The binder in this run covered a surface of strands and loops on an intracellular proteinase inhibitor BsuPI domain-containing protein from Aquificota, where aromatic and aliphatic side chains lay among charged ones. The binder was a 67-residue miniprotein with an N-terminal loop and three helices. All structures and changes in binding described here were predicted, not measured.

Target sequence: MRKFKLSVFYTILIFSLSFANLTGELEFKPEKEIINKDEKVCFHLVNNSDKAVYLPSSAPWAVFEDEDFDKIVFSPIAAQRILEIKPYEEKKWCWDLKDFQGEIVPSGDYAIRLTVFKNGERVFLVSKIKVKPGVAETSKKEEE

Starting binder: QNEFDFEDDDLSAAELEEKARDLLKMRETIKNDPEFKQEFGDGFEEFLRPFKREIERLEERYEALLQ

The two are predicted to dock like this:
């Protein structure tokens, strides 16, 4: 009896895999793309689809120096639980521009990567931001 | 905040089957991914346990609808 139910589920799952490339219905965008060092940046996941998606933790995002994800800058400590994002719901997180040591990151471009599960498959969503040079940094350079 | 506190009392048999399928696939993806195992560490099995319970709950509801 349970084997029959599992067999039915597997058959449907196999047929569903061909549509894994539907990331356009999920939006992951910052509120502001150009950030001063005295600000924080907040970003939103919006589920614009009629299907629920799932998060593997309460804050499954990390900040990288580029979109190749070669060097991680920060990731929050997050509750290890599965969250459901219902159709047309959204969720918000903020980053205070601090690295793992608690220091404000250098000016430059950063990529924030979010891990989401849609149709049981992992999807990476990316927000890009730019952190501007600080005013004090610019002033010191001009005086010399 | 709750692990699987989903409001699903009104789901059809097809909706229950789809939800159970998605959770089963997600569990398999996490279970087979070395990066997740490294991230969760000693809590890996405790993290996976709620998936089994929720899938069993959905299957029981699915069977009840077929009666």
């Amino acid at each position: 009896m349970r084997k029959f139910k599992l067999s039915v589920f597997y058959t449907i799952l196999i047929f569903s895999l061909s549509f894994a490339n539907l990331t356009g219905e999920l939006e992951f965008k910052p509120e502001k793309e150009i950030i001063n060092k005295d600000e924080k940046v907040c970003f939103h996941l919006v589920n614009n689809s009629d299907k629920a998606v799932y998060l593997p933790s309460s804050a499954p995002w990390a900040v990288f120096e580029d979109e190749d994800f070669d060097k991680i800058v920060f990731s929050p400590i997050a509750a290890q639980r599965i969250l459901e994002i219902k159709p047309y719901e959204e969720k918000k997180w903020c980053w205070d521009l601090k690295d793992f040591q608690g220091e404000i990151v250098p000016s430059g471009d950063y990529a924030i990567r979010l891990t989401v599960f849609k149709n049981g498959e992992r999807v990476f969503l990316v927000s890009k931001i730019k952190v501007k040079p600080g005013v004090a940094e610019t002033s010191k350079k001009e005086e010399e | 905040q709750n692990e699987f506190d989903f409001e699903d009392d009104d789901l059809s048999a097809a909706e229950l089957e789809e939800k159970a399928r998605d959770l089963l696939k997600m569990r398999e993806t996490i279970k087979n991914d070395p990066e997740f195992k490294q991230e969760f560490g000693d809590g890996f099995e405790e993290f996976l346990r709620p998936f089994k319970r929720e899938i069993e709950r959905l299957e029981e509801r699915y069977e009840a609808l077929l009666q």

At the outset, the binder's N-terminal loop ran along target R81, I82 and E84, helix 1 lay across Y54 and F117, and helices 2 and 3 added phenylalanine contacts.

With F36Y in place, predicted binding stayed about level. On helix 2, tyrosine packed against target F117 and R122 just as phenylalanine had, so the hydroxyl seemed to add little. The starting design remained the current lead.

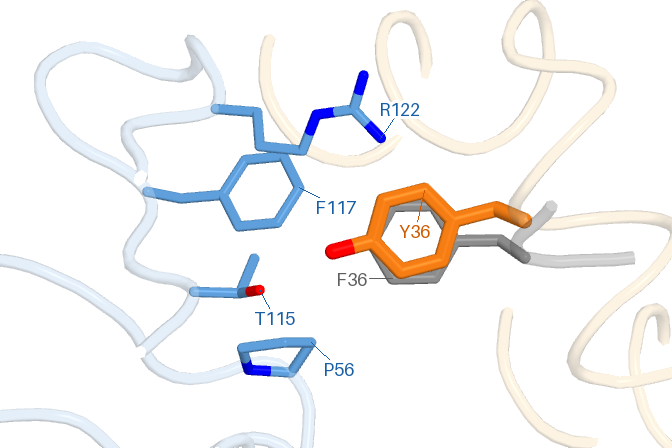
F36Y beside target P56, T115, F117 and R122, with the old side chain gray, the new one orange and target residues blue. Each close-up shows one of several predicted models, with close polar atoms joined by dashes; the text goes by what most predictions agree on, which may be fewer bonds.

The design combining E17W, M26Y, I30F and D33W performed far worse in prediction and could not be placed reliably on the target. Binder M26 had nestled among target Y54, P56, I82 and F117, I30 had touched F117, and D33 had paired with R122, while E17 had no lasting contact. The bulky rings may have crowded the interface, but no single mutation could be blamed.

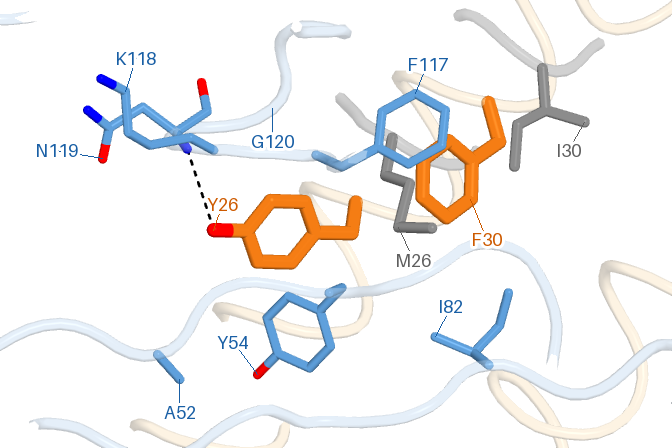
M26Y and I30F with target A52, Y54, I82, F117, K118, N119 and G120.

According to the model, N2T, L23V, D33Y and F40M together likely diminished binding severely, again leaving no dependable pose. Binder N2 had grazed target R81 and I82, L23 had rested on Y54, and F40 on Q80. Both this design and the previous one gave up the D33 salt bridge to target R122, which was suggestive but not conclusive.

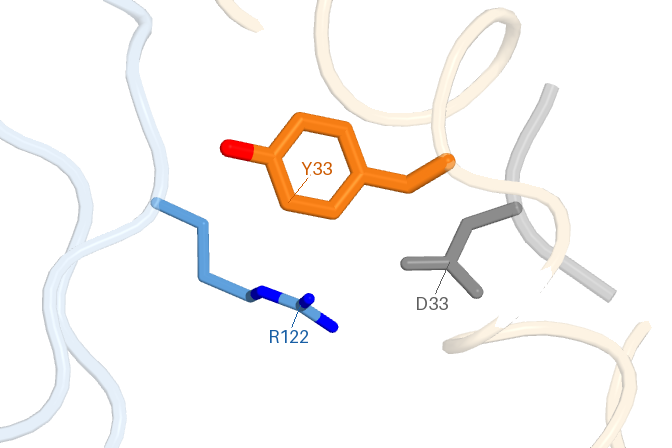
D33Y with target R122.

If I had to sum up the prediction for E3F in a word, it would be better. In the binder's N-terminal loop, glutamate had leaned on target R81. Phenylalanine spread over Q80, R81 and I82, and its backbone hydrogen-bonded to that of I82. The pose shifted, bringing binder F6 onto I82 and taking F40 off Q80. The ring plausibly helped seat the loop, and this became the current lead.

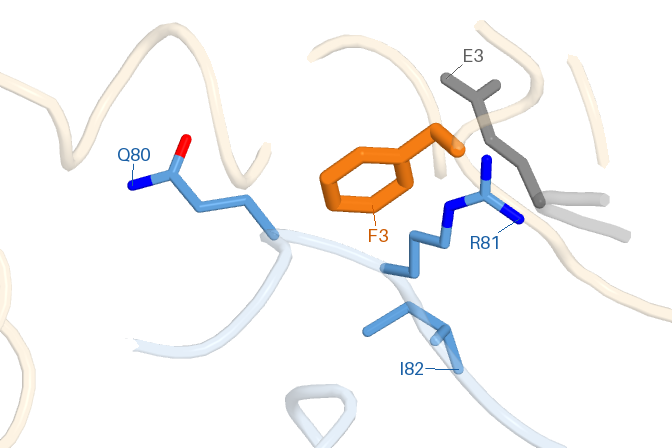
E3F with target Q80, R81 and I82.

With I30H in place, predicted binding fell sharply and no convincing complex emerged. The helix 1 isoleucine had packed on target F117, and a polar imidazole apparently made a poor substitute in these surroundings.

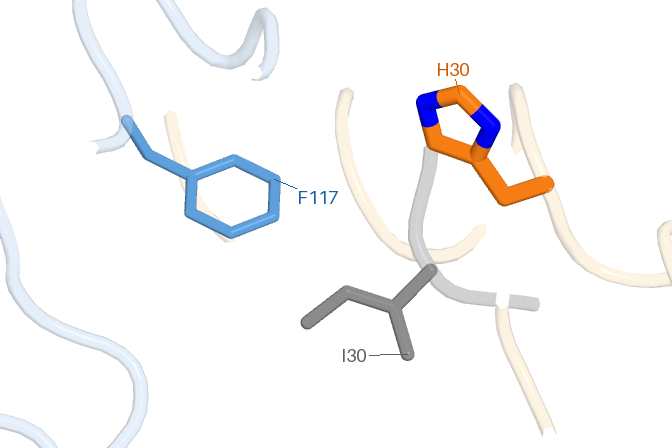
I30H, with the variant laid onto the earlier design's pose, beside target F117.

The K19N design was predicted to perform worse than the current lead. Lysine on helix 1 had formed a salt bridge with target E84, whereas the shorter, neutral asparagine only brushed E84 and Y54. Losing the charge pair probably outweighed the packing gained elsewhere.

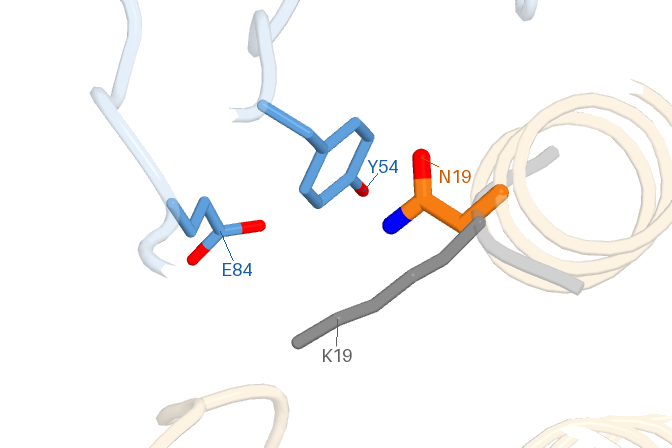
K19N with target Y54 and E84.

From what the model said, L23V likely had little effect on binding. Valine on helix 1 no longer reached target Y54 as leucine had, but binder D22 moved against that ring, perhaps compensating. The mutation was not kept.

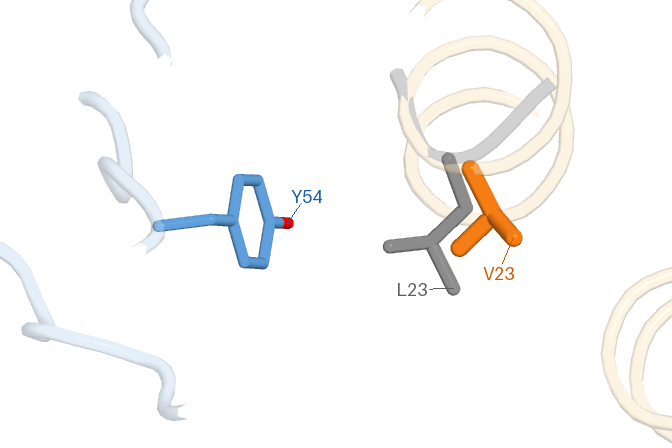
L23V with target Y54.

In a word, the forecast for F40Y was better. Phenylalanine on helix 2 had no stable contact in the current lead, and tyrosine just reached target P56 and Q80. A hydroxyl could suit that partly polar edge, though such light contact hardly explained the gain. F40Y was carried forward.

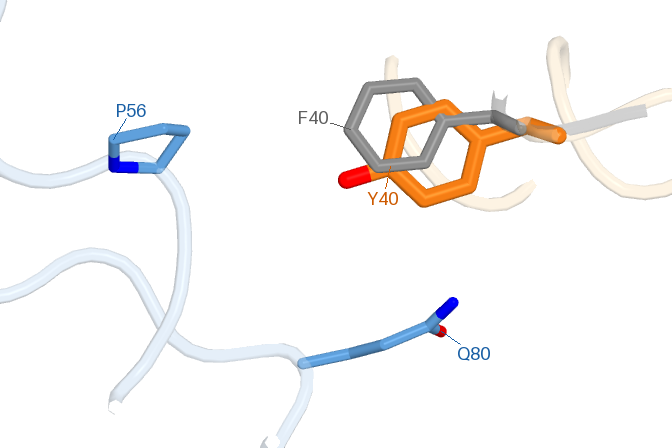
F40Y with target P56 and Q80.

With F6L, M26I, F36Y and E45D in place, computed binding dropped steeply. Binder L6 kept target Y54 and E84 but lost I82. I26 kept Y54 and F117, trading P56 and I82 for G120. Y36 only skimmed its neighbours, including F117, and position 45 touched nothing before or after. Thinner cover over I82 may have contributed, but the mutations could not be separated.

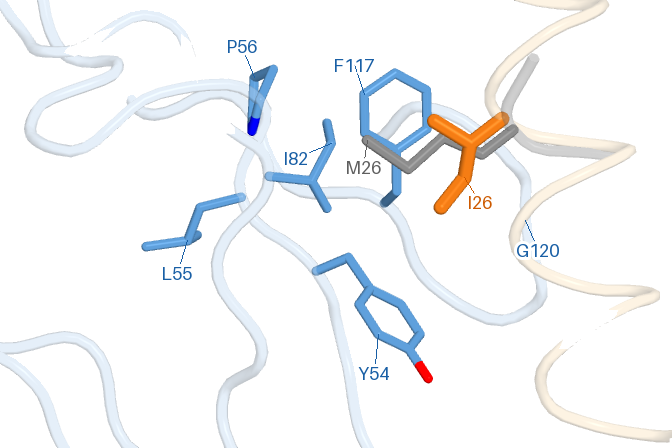
M26I with target Y54, L55, P56, I82, F117 and G120.

Against the target, the T29L design was modelled as far worse than the current lead. Threonine on helix 1 had packed on target F117 and hydrogen-bonded to the G120 backbone. Leucine packed on F117 and E121 but lost that bond, suggesting that a small polar side chain fitted this spot better.

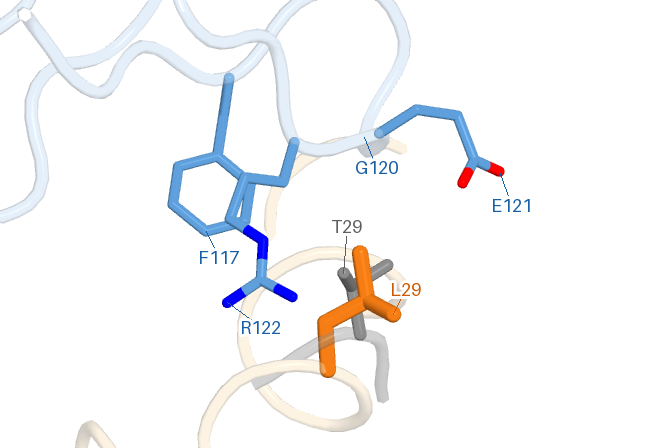
T29L with target F117, G120, E121 and R122.

The model indicated that F3H likely diminished binding. Histidine preserved the backbone hydrogen bond to target I82 but gave up phenylalanine's packing on Q80, R81 and I82. The more hydrophobic ring therefore seemed to offer something beyond the backbone pairing.

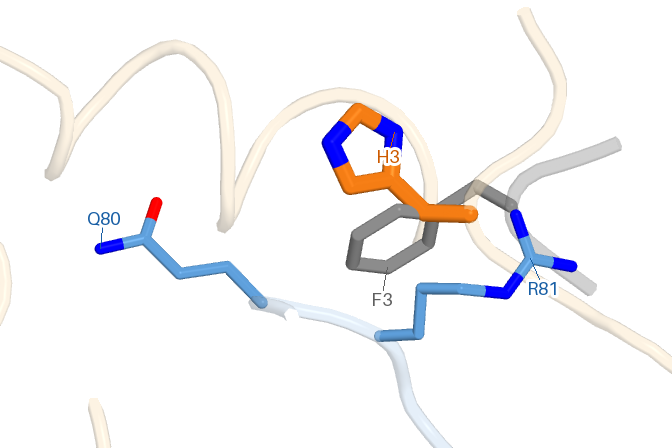
F3H, with the old binder laid onto the new pose, beside target Q80 and R81.

My short summary of the prediction for F51E would be much worse. Phenylalanine on helix 3 had lain against target I82 in the starting design, and with glutamate there was no trustworthy pose. A charge probably suited neither that hydrophobic contact nor the binder's own packing.

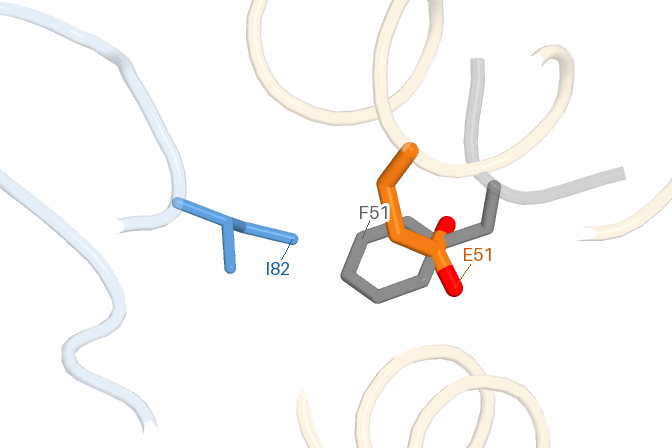
F51E with target I82.

With D5Y in place, predicted binding fell. Aspartate in the N-terminal loop had made a salt bridge with target R81, and tyrosine found no steady partner. The loop had presumably lost an electrostatic anchor.

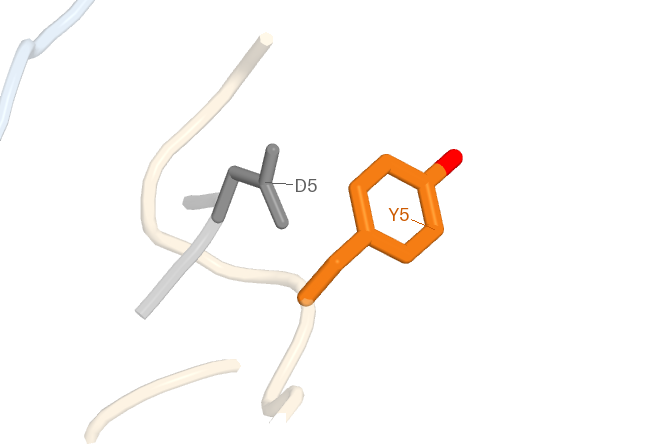
D5Y, with the old binder laid onto the new pose and no target residue close enough to draw.

The F47V design performed worse than the current lead in prediction. The helix 3 phenylalanine had packed on target I82, while valine scarcely reached I82 or Q80. Binder F6 also left I82, and the hydrogen bonds from E7 to target K86 and T29 to target G120 disappeared. The large ring may have supported the wider interface.

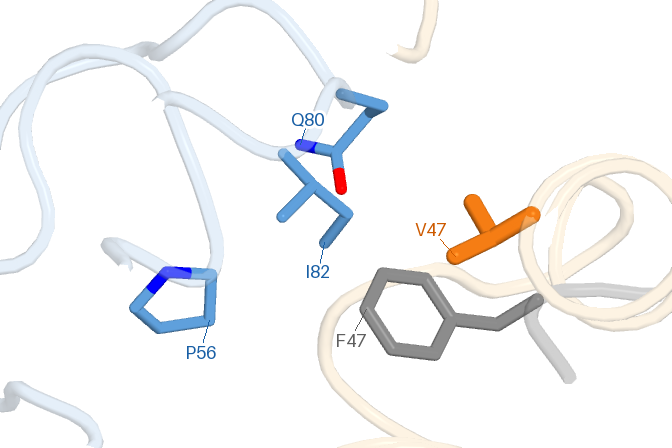
F47V with target P56, Q80 and I82.

From what the model said, P50D likely enhanced binding. Neither residue made steady contact with the target, so the effect was presumably indirect, perhaps through removing a proline from helix 3. Binder D22 gained packing on target N119, F36 packed on P56, and Y40 hydrogen-bonded to the P56 backbone, although F3 lost its packing. This became the current lead.

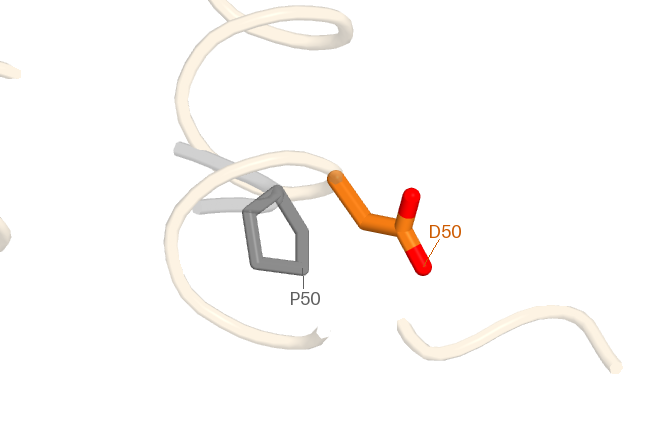
P50D, with no target residue close enough to draw.

If I had to give M26I, I30H, F36Y and E39F together one word, the prediction would be better. On helix 2, E39 had been idle, whereas F39 packed on target S57, A78 and Q80 and made a backbone hydrogen bond to Q80. Binder I26 again traded P56 and I82 for G120, H30 packed on F117 where isoleucine had by now only grazed it, and Y36 kept P56 but left F117. Y40 lost its hydrogen bonds.

The new F39 patch was a tempting explanation, but no design isolated it. I30H had fared badly alone, and M26I and F36Y had belonged to a losing combination, so context evidently mattered. All four were carried forward.

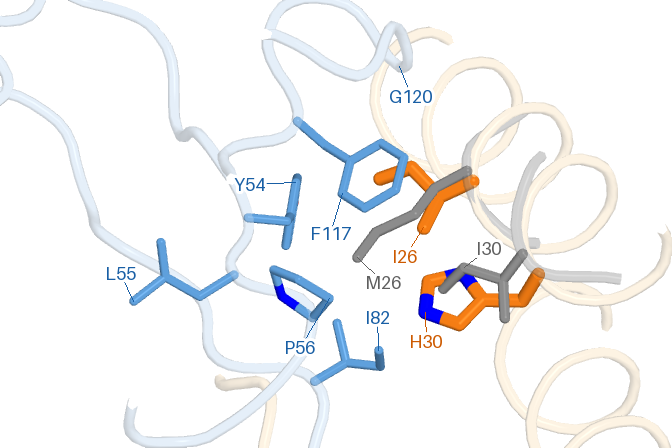
M26I and I30H with target Y54, L55, P56, I82, F117 and G120.

With F4W, K25H, I26V and F39L in place, predicted binding fell heavily and the model settled on no reliable pose. Binder F4 had packed on target I82, and K25 had formed a salt bridge with E121. The mutations also shrank the side chains facing Y54 and F117 at position 26 and S57, A78 and Q80 at position 39. Any of these could have contributed.

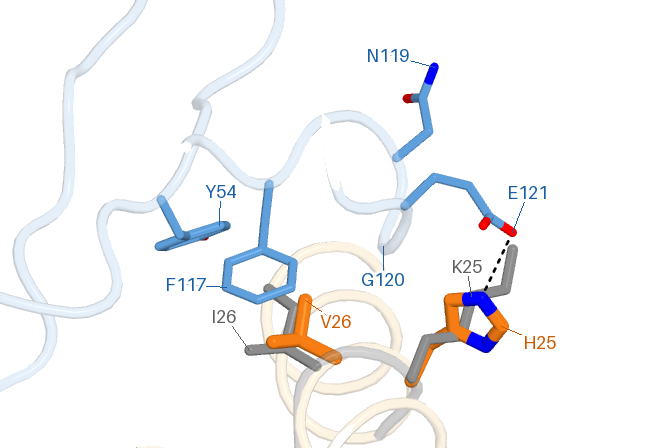
K25H and I26V with target Y54, F117, N119, G120 and E121.

The best design overall therefore carried E3F, M26I, I30H, F36Y, E39F, F40Y and P50D. It was predicted to bind far better than the start, with a confidently modelled interface.

Final binder: QNFFDFEDDDLSAAELEEKARDLLKIRETHKNDPEYKQFYGDGFEEFLRDFKREIERLEERYEALLQ

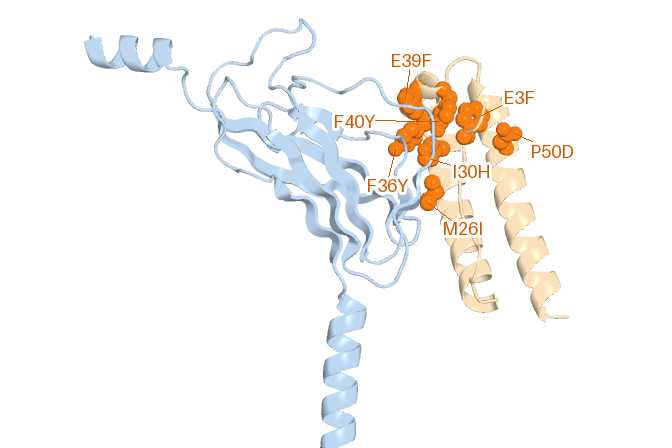
The final complex, with the target pale blue, the binder pale orange and side chains that differ from the start as orange spheres.

The predictions favored hydrophobic cover over target I82, supplied by binder F4, F6 and F47, with phenylalanine also preferred at positions 3 and 51 and the backbone of position 3 paired with I82. On helix 1, the best design set L23 and I26 against target Y54, and I26, T29 and H30 against F117, though the histidine was tolerated only alongside other changes. Beyond that, the predictions favored tyrosine at 40 near target Q80, aspartate over proline at 50 and, as part of a combination, phenylalanine at 39.

Around this core they favored complementary charges, most clearly binder D5 with target R81 and K19 with E84, and less certainly K25 with E121 and D33 with R122. They argued against removing those pairs, replacing T29 with leucine, shrinking F47, putting a negative charge at position 51 or adding several bulky aromatics in and around helix 1 at once.